# Mutating an antibody Fv against a Mesorhizobium DUF982 protein

The target was a DUF982 domain-containing protein from Mesorhizobium.

Target sequence: MAPIWFVPPVFVKTETGVRHGCNNAKEALEQLKIWTRRGPRWHKAVTLCLSALEGDSIDPHIIRKAFEAAAKEANVYLSPE

Starting heavy chain (HC) and light chain (LC), each numbered sequentially: VH: EVQLVESGGGVVQPGRSLRLSCAASGFTVRDDDMHWVRQAPGKGPEWVAVITSYEGNTHSADSVKGRFTISRDNSFNTLYLQMNSLGPEDTAVYYCARGVLLYYPGHSSMLLTFWGQGTLVTVSS VL: QSVLTQPPSVSGAPGQRVTISCTGSSSNIIARRQIHWYQQLPGRAPKLLIFDDFARMSGVPDRFSGSKSGTSASLAITGLQTEDEAYYYCQSSLGSGLAVVFGGGTKVTVL

All structures and effects on binding below are a prediction model's estimates, presumably reasonable but never measured.

## Trial 1: HC R98G

HC R98G made the antibody far less likely to bind, by the model. In the parent, meaning the best design so far, this CDR-H3 arginine hydrogen-bonded to the backbone of target L53. Glycine has no side chain to donate that bond, and the variant could not be placed reliably on the target. Added loop flexibility may also have hurt.

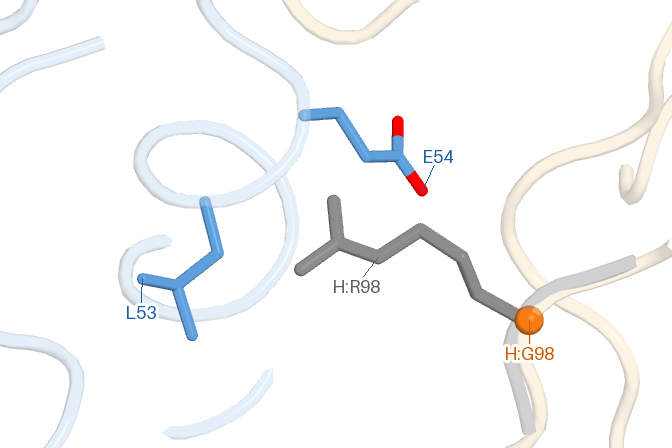
HC R98G overlaid on the parent's pose near target L53 and E54, with the old side chain gray, the new residue orange and the target blue. Here and below, any dashes link polar atoms that lie close in one sampled model; the text counts only contacts that most of the models share.

## Trial 2: HC L102R

With HC L102R, in CDR-H3, predicted binding became much less likely. Leucine had rested against target K33 and W42, whereas the arginine variant yielded no trustworthy complex. A tryptophan ring and a lysine's hydrocarbon stem offer a greasy surface, and arginine probably brought an unwelcome positive charge close to the lysine's own.

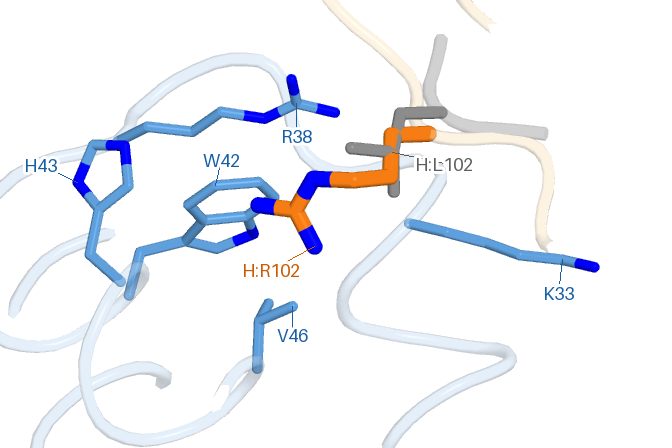
HC L102R superimposed on the parent's pose, with target K33, R38, W42, H43 and V46.

## Trial 3: HC L111E

The HC L111E variant was far less likely to bind, according to the model. This CDR-H3 leucine only grazed target L50, yet glutamate left the binding pose uncertain. So light a contact hardly explained the loss, though a charge may have been costly in nonpolar surroundings.

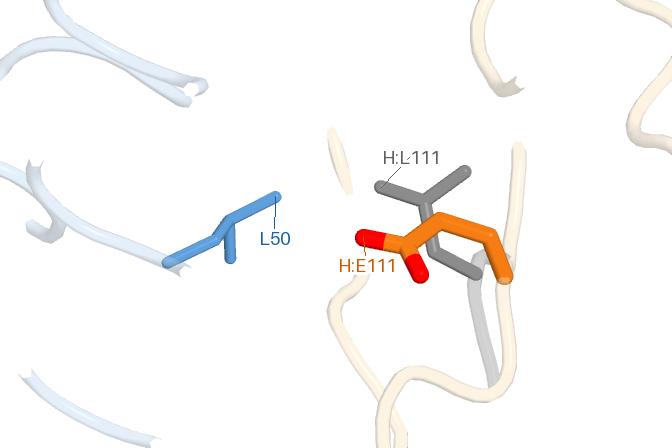
HC L111E laid over the parent's pose beside target L50.

## Trial 4: LC F51H

The framework mutation LC F51H sharply lowered the predicted likelihood of binding. Phenylalanine had lain against V46 and T47 on a target helix, and with histidine no dependable arrangement emerged. The smaller, more polar ring was presumably a poorer cover for their methyl groups.

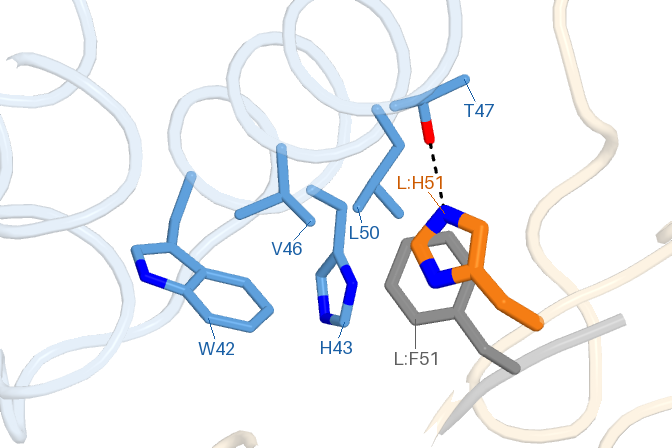
LC F51H with target W42, H43, V46, T47 and L50.

## Trial 5: HC Y103E, HC L111G and LC S58R

Together, HC Y103E, HC L111G and LC S58R made binding much less likely in the model, so the starting design remained the parent. In CDR-H3, HC E103 kept the backbone hydrogen bonds to target K33 and R38 and the contact with I34, but stopped packing against K33. HC G111 gave up a faint touch on target L50. In CDR-L2, LC R58 pressed against target S51 and I58, where serine had skimmed T47 and S51.

Elsewhere, LC F51 gained target L50 and HC V100 lost target L29. No single mutation could be blamed.

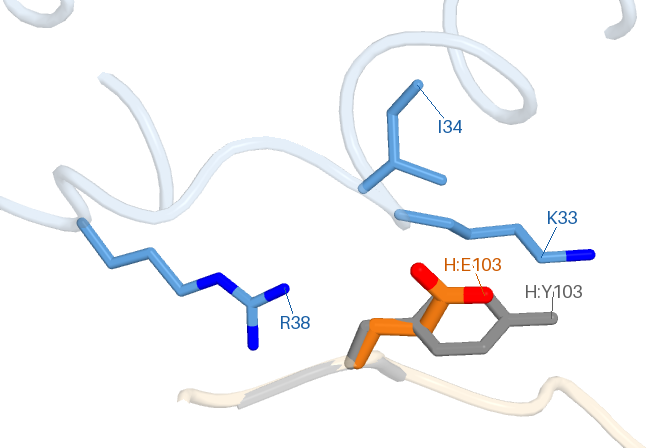
HC Y103E beside target K33, I34 and R38.

## Trial 6: HC L102F

HC L102F gave a design that the model found more likely to bind, and it became the parent. Phenylalanine retained leucine's contacts with target K33 and W42 and added L29 and V46. The larger, uncharged ring apparently filled this mostly nonpolar patch more completely, a reading consistent with arginine's poor showing.

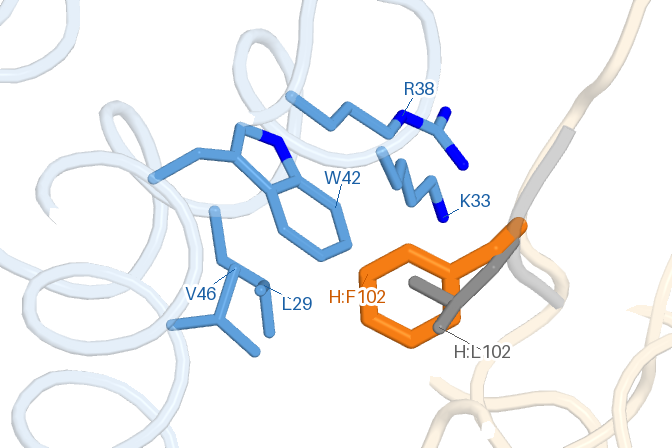
HC L102F among target L29, K33, R38, W42 and V46.

## Trial 7: HC Y103E

Alone, HC Y103E left the predicted likelihood of binding about the same and was not kept. Packing against target K33 again disappeared, while the I34 contact and both backbone hydrogen bonds survived, and LC F51 gained contact with target T47. This hinted that the other mutations drove the loss in trial 5, although the parents differed.

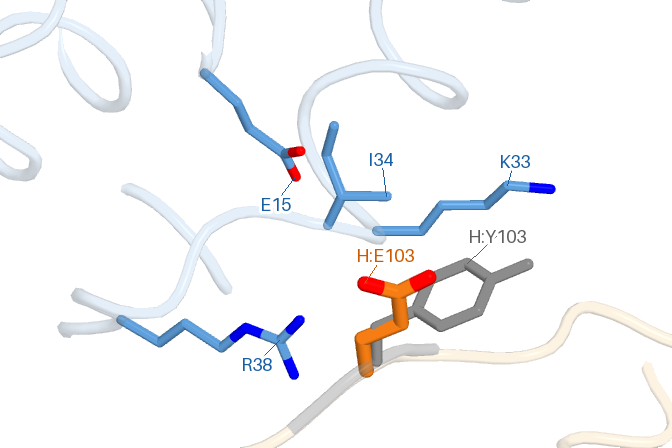
HC Y103E with target E15, K33, I34 and R38.

## Trial 8: HC Y54V, HC Y103D and HC T113R

Combining HC Y54V, Y103D and T113R made the antibody less likely to bind, by the model. HC position 54, in CDR-H2, had no consistent target contact before or after. HC D103 held only its backbone bond to target R38, losing K33 and I34. In CDR-H3, HC R113 kept threonine's contact with target L50 and added L53.

The salt bridge to target K26 moved from HC D32 to HC D31, which lost its backbone bond to that lysine. HC V100 left target L29, while LC F51 and M57 gained target W42 and T47, respectively. Lost hydrogen bonds may have outweighed the new packing, but the mutations' effects could not be separated.

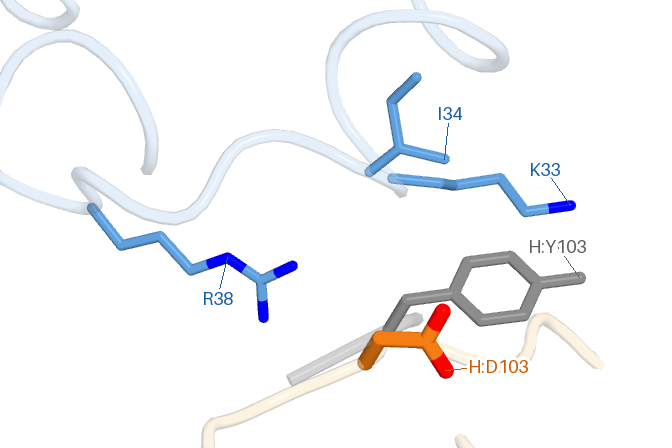
HC Y103D near target K33, I34 and R38.

## Trial 9: HC Y103H

With HC Y103H, the model judged binding about as likely as before, and the parent stayed. Like glutamate, histidine lost tyrosine's packing against target K33 but preserved the I34 contact and the backbone bonds to K33 and R38. The main chain seemed to do most of the work here.

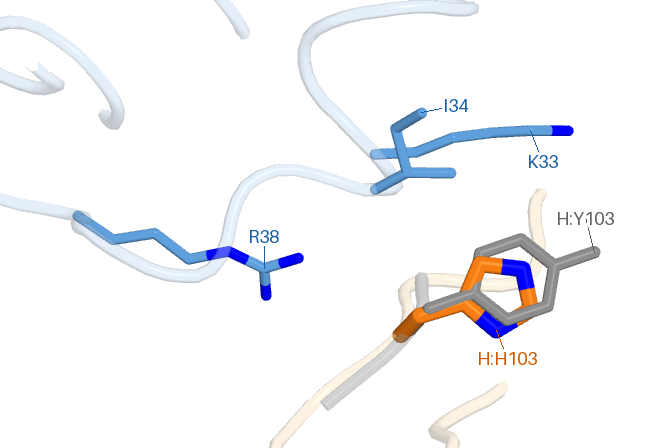
HC Y103H alongside target K33, I34 and R38.

## Trial 10: HC L111F

HC L111F reduced the modelled likelihood of binding. Phenylalanine settled against target L50, which leucine had only brushed, and LC F51 reached it too. However, HC V100, T113 and F114 lost their respective contacts with target L29, L50 and E54. The ring may have improved its own fit by displacing other parts of CDR-H3.

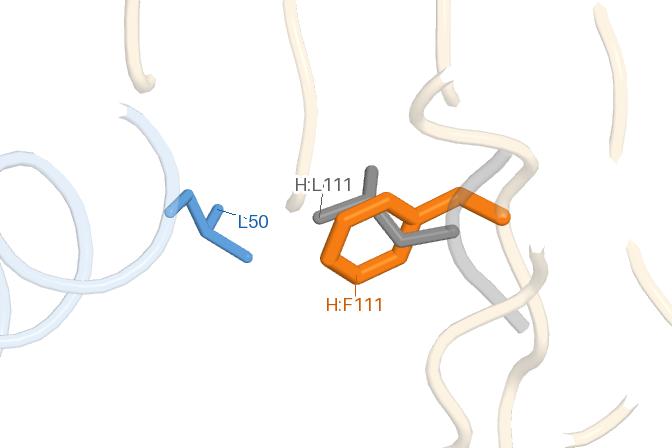
HC L111F next to target L50.

## Trial 11: HC Y103Q, HC T113S and LC S58T

The variant carrying HC Y103Q, HC T113S and LC S58T was more likely to bind, by the model, and all three mutations were carried forward. HC Q103 kept both backbone bonds and the contact with target I34, but shed the packing against K33. HC S113 merely grazed target L50 and E54, where threonine had packed against L50. LC T58 traded a hydrogen bond to target S51, present in this parent, for light touches on T47 and S51.

LC F51 gained packing against target T47, but the contacts did not clearly explain the improvement, and the credit belonged to the set.

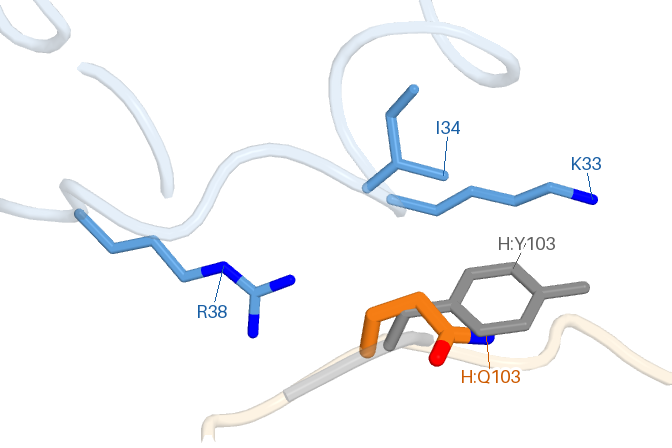
HC Y103Q with target K33, I34 and R38.

## Trial 12: HC S113K

After HC S113K, binding was predicted to be less likely. Lysine made fuller contact with target L50 than serine had, and LC F51 gained target W42. Meanwhile HC D32 lost its salt bridge to target K26, and HC D31 exchanged its backbone bond to K26 for packing and a salt bridge. A similar shift accompanied arginine in trial 8, suggesting that a long, positive side chain here altered how the antibody sat.

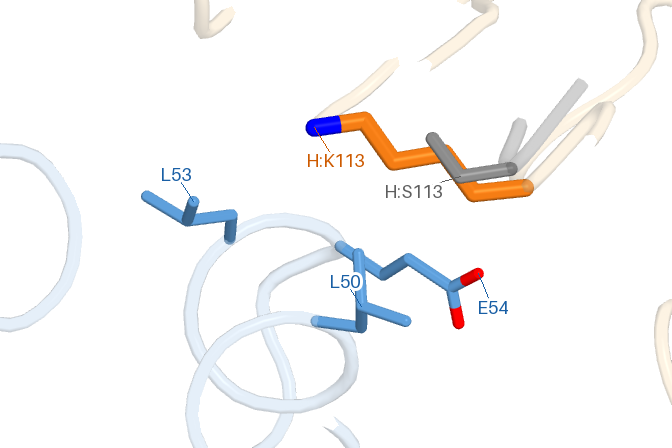
HC S113K near target L50, L53 and E54.

## Trial 13: HC F102G

HC F102G left the antibody far less likely to bind in the model. The ring had covered target L29, K33, W42 and V46, and without it no convincing complex was found. Alongside the leucine and arginine results, this pointed to a need for hydrophobic bulk.

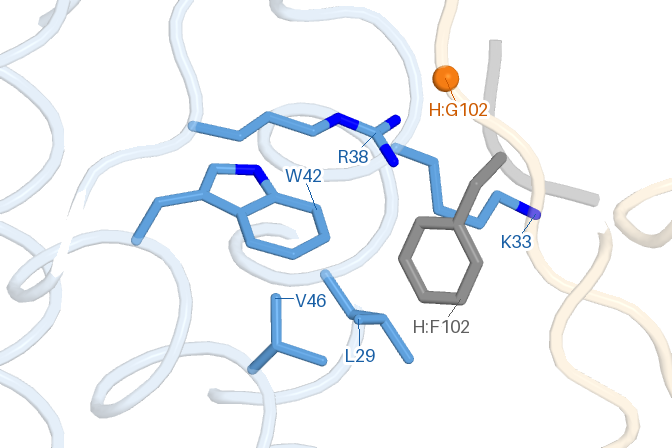
HC F102G amid target L29, K33, R38, W42 and V46.

## Trial 14: HC Y104D

HC Y104D, in CDR-H3, made predicted binding more likely and was kept. Tyrosine had packed against and hydrogen-bonded to R38 in a target loop, whereas aspartate only skimmed nearby T36. HC L111 gained packing against target L50, and HC F102 lost target L29. These contacts did not explain the gain. A negative charge may have suited the region around target R38, but no salt bridge appeared.

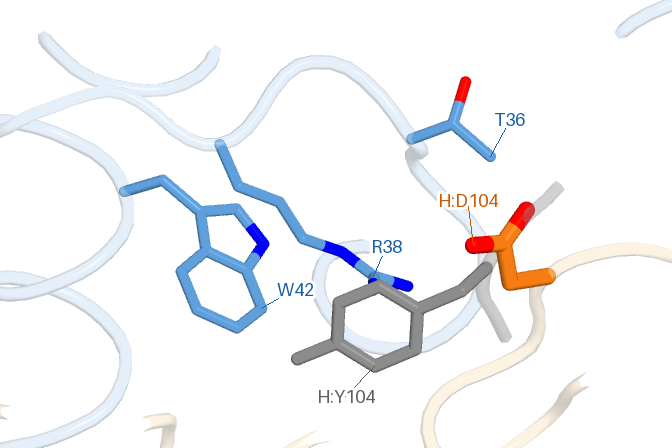
HC Y104D beside target T36, R38 and W42.

## Trial 15: HC D32N

With HC D32N, in CDR-H1, the model rated binding less likely. Aspartate had formed a salt bridge with target K26, while asparagine made no lasting contact. HC D31 took over the bridge and packed against that lysine at the cost of its backbone bond, and HC L111 lost its packing against target L50. Because asparagine resembles aspartate in size, the missing charge was the probable cause.

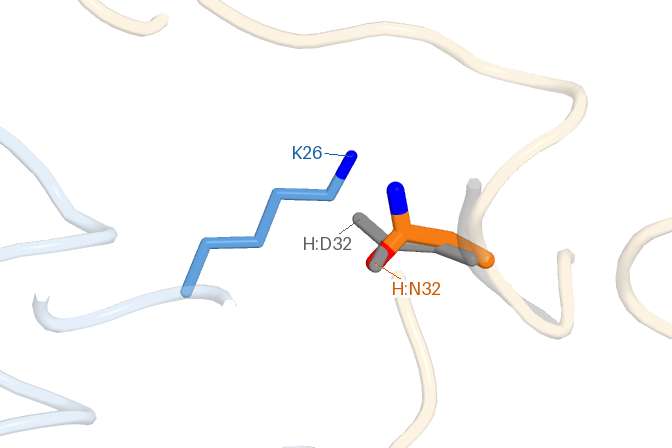
HC D32N with target K26.

## The final design

The best design came from trial 14 and carried HC L102F, Y103Q, Y104D and T113S, plus LC S58T. By the model, it was far more likely to bind than the start, and its interface was predicted with confidence.

Final sequences: VH: EVQLVESGGGVVQPGRSLRLSCAASGFTVRDDDMHWVRQAPGKGPEWVAVITSYEGNTHSADSVKGRFTISRDNSFNTLYLQMNSLGPEDTAVYYCARGVLFQDPGHSSMLLSFWGQGTLVTVSS VL: QSVLTQPPSVSGAPGQRVTISCTGSSSNIIARRQIHWYQQLPGRAPKLLIFDDFARMTGVPDRFSGSKSGTSASLAITGLQTEDEAYYYCQSSLGSGLAVVFGGGTKVTVL

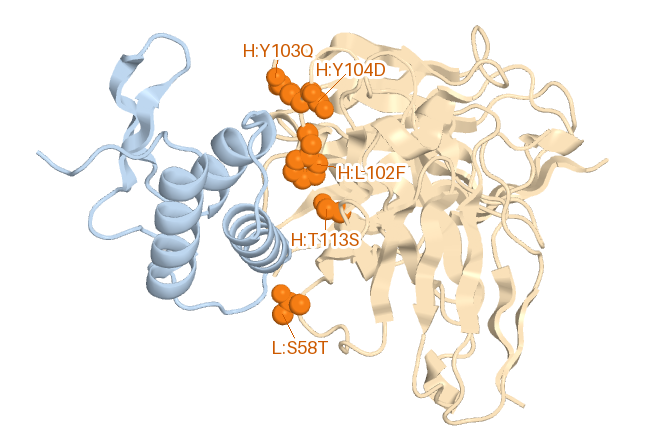
The final complex, with the target pale blue, the antibody pale orange and side chains that differ from the start as orange spheres.

## What this target wants from a binder

The predictions favored hydrophobic cover for the target's helices: phenylalanine at HC 102 against target K33, W42 and V46, phenylalanine at LC 51 against V46, T47 and L50, and leucine at HC 111 beside L50. They also favored two polar anchors, arginine at HC 98 for the backbone of target L53 and aspartate at HC 32 for target K26. LC D52, F54 and A55 gathered around target H43 but were never varied.

HC 103 accepted several side chains, all of which preserved its backbone bonds to target K33 and R38. Aspartate was preferred to tyrosine at HC 104, and a small residue seemed to suit HC 113.

The predictions argued against glycine at HC 98 or 102, arginine at HC 102, histidine at LC 51, glutamate or phenylalanine at HC 111, and long, positive side chains at HC 113. Every variant that moved the target K26 salt bridge from HC D32 to D31 was predicted to be less likely to bind, even when it gained contacts elsewhere.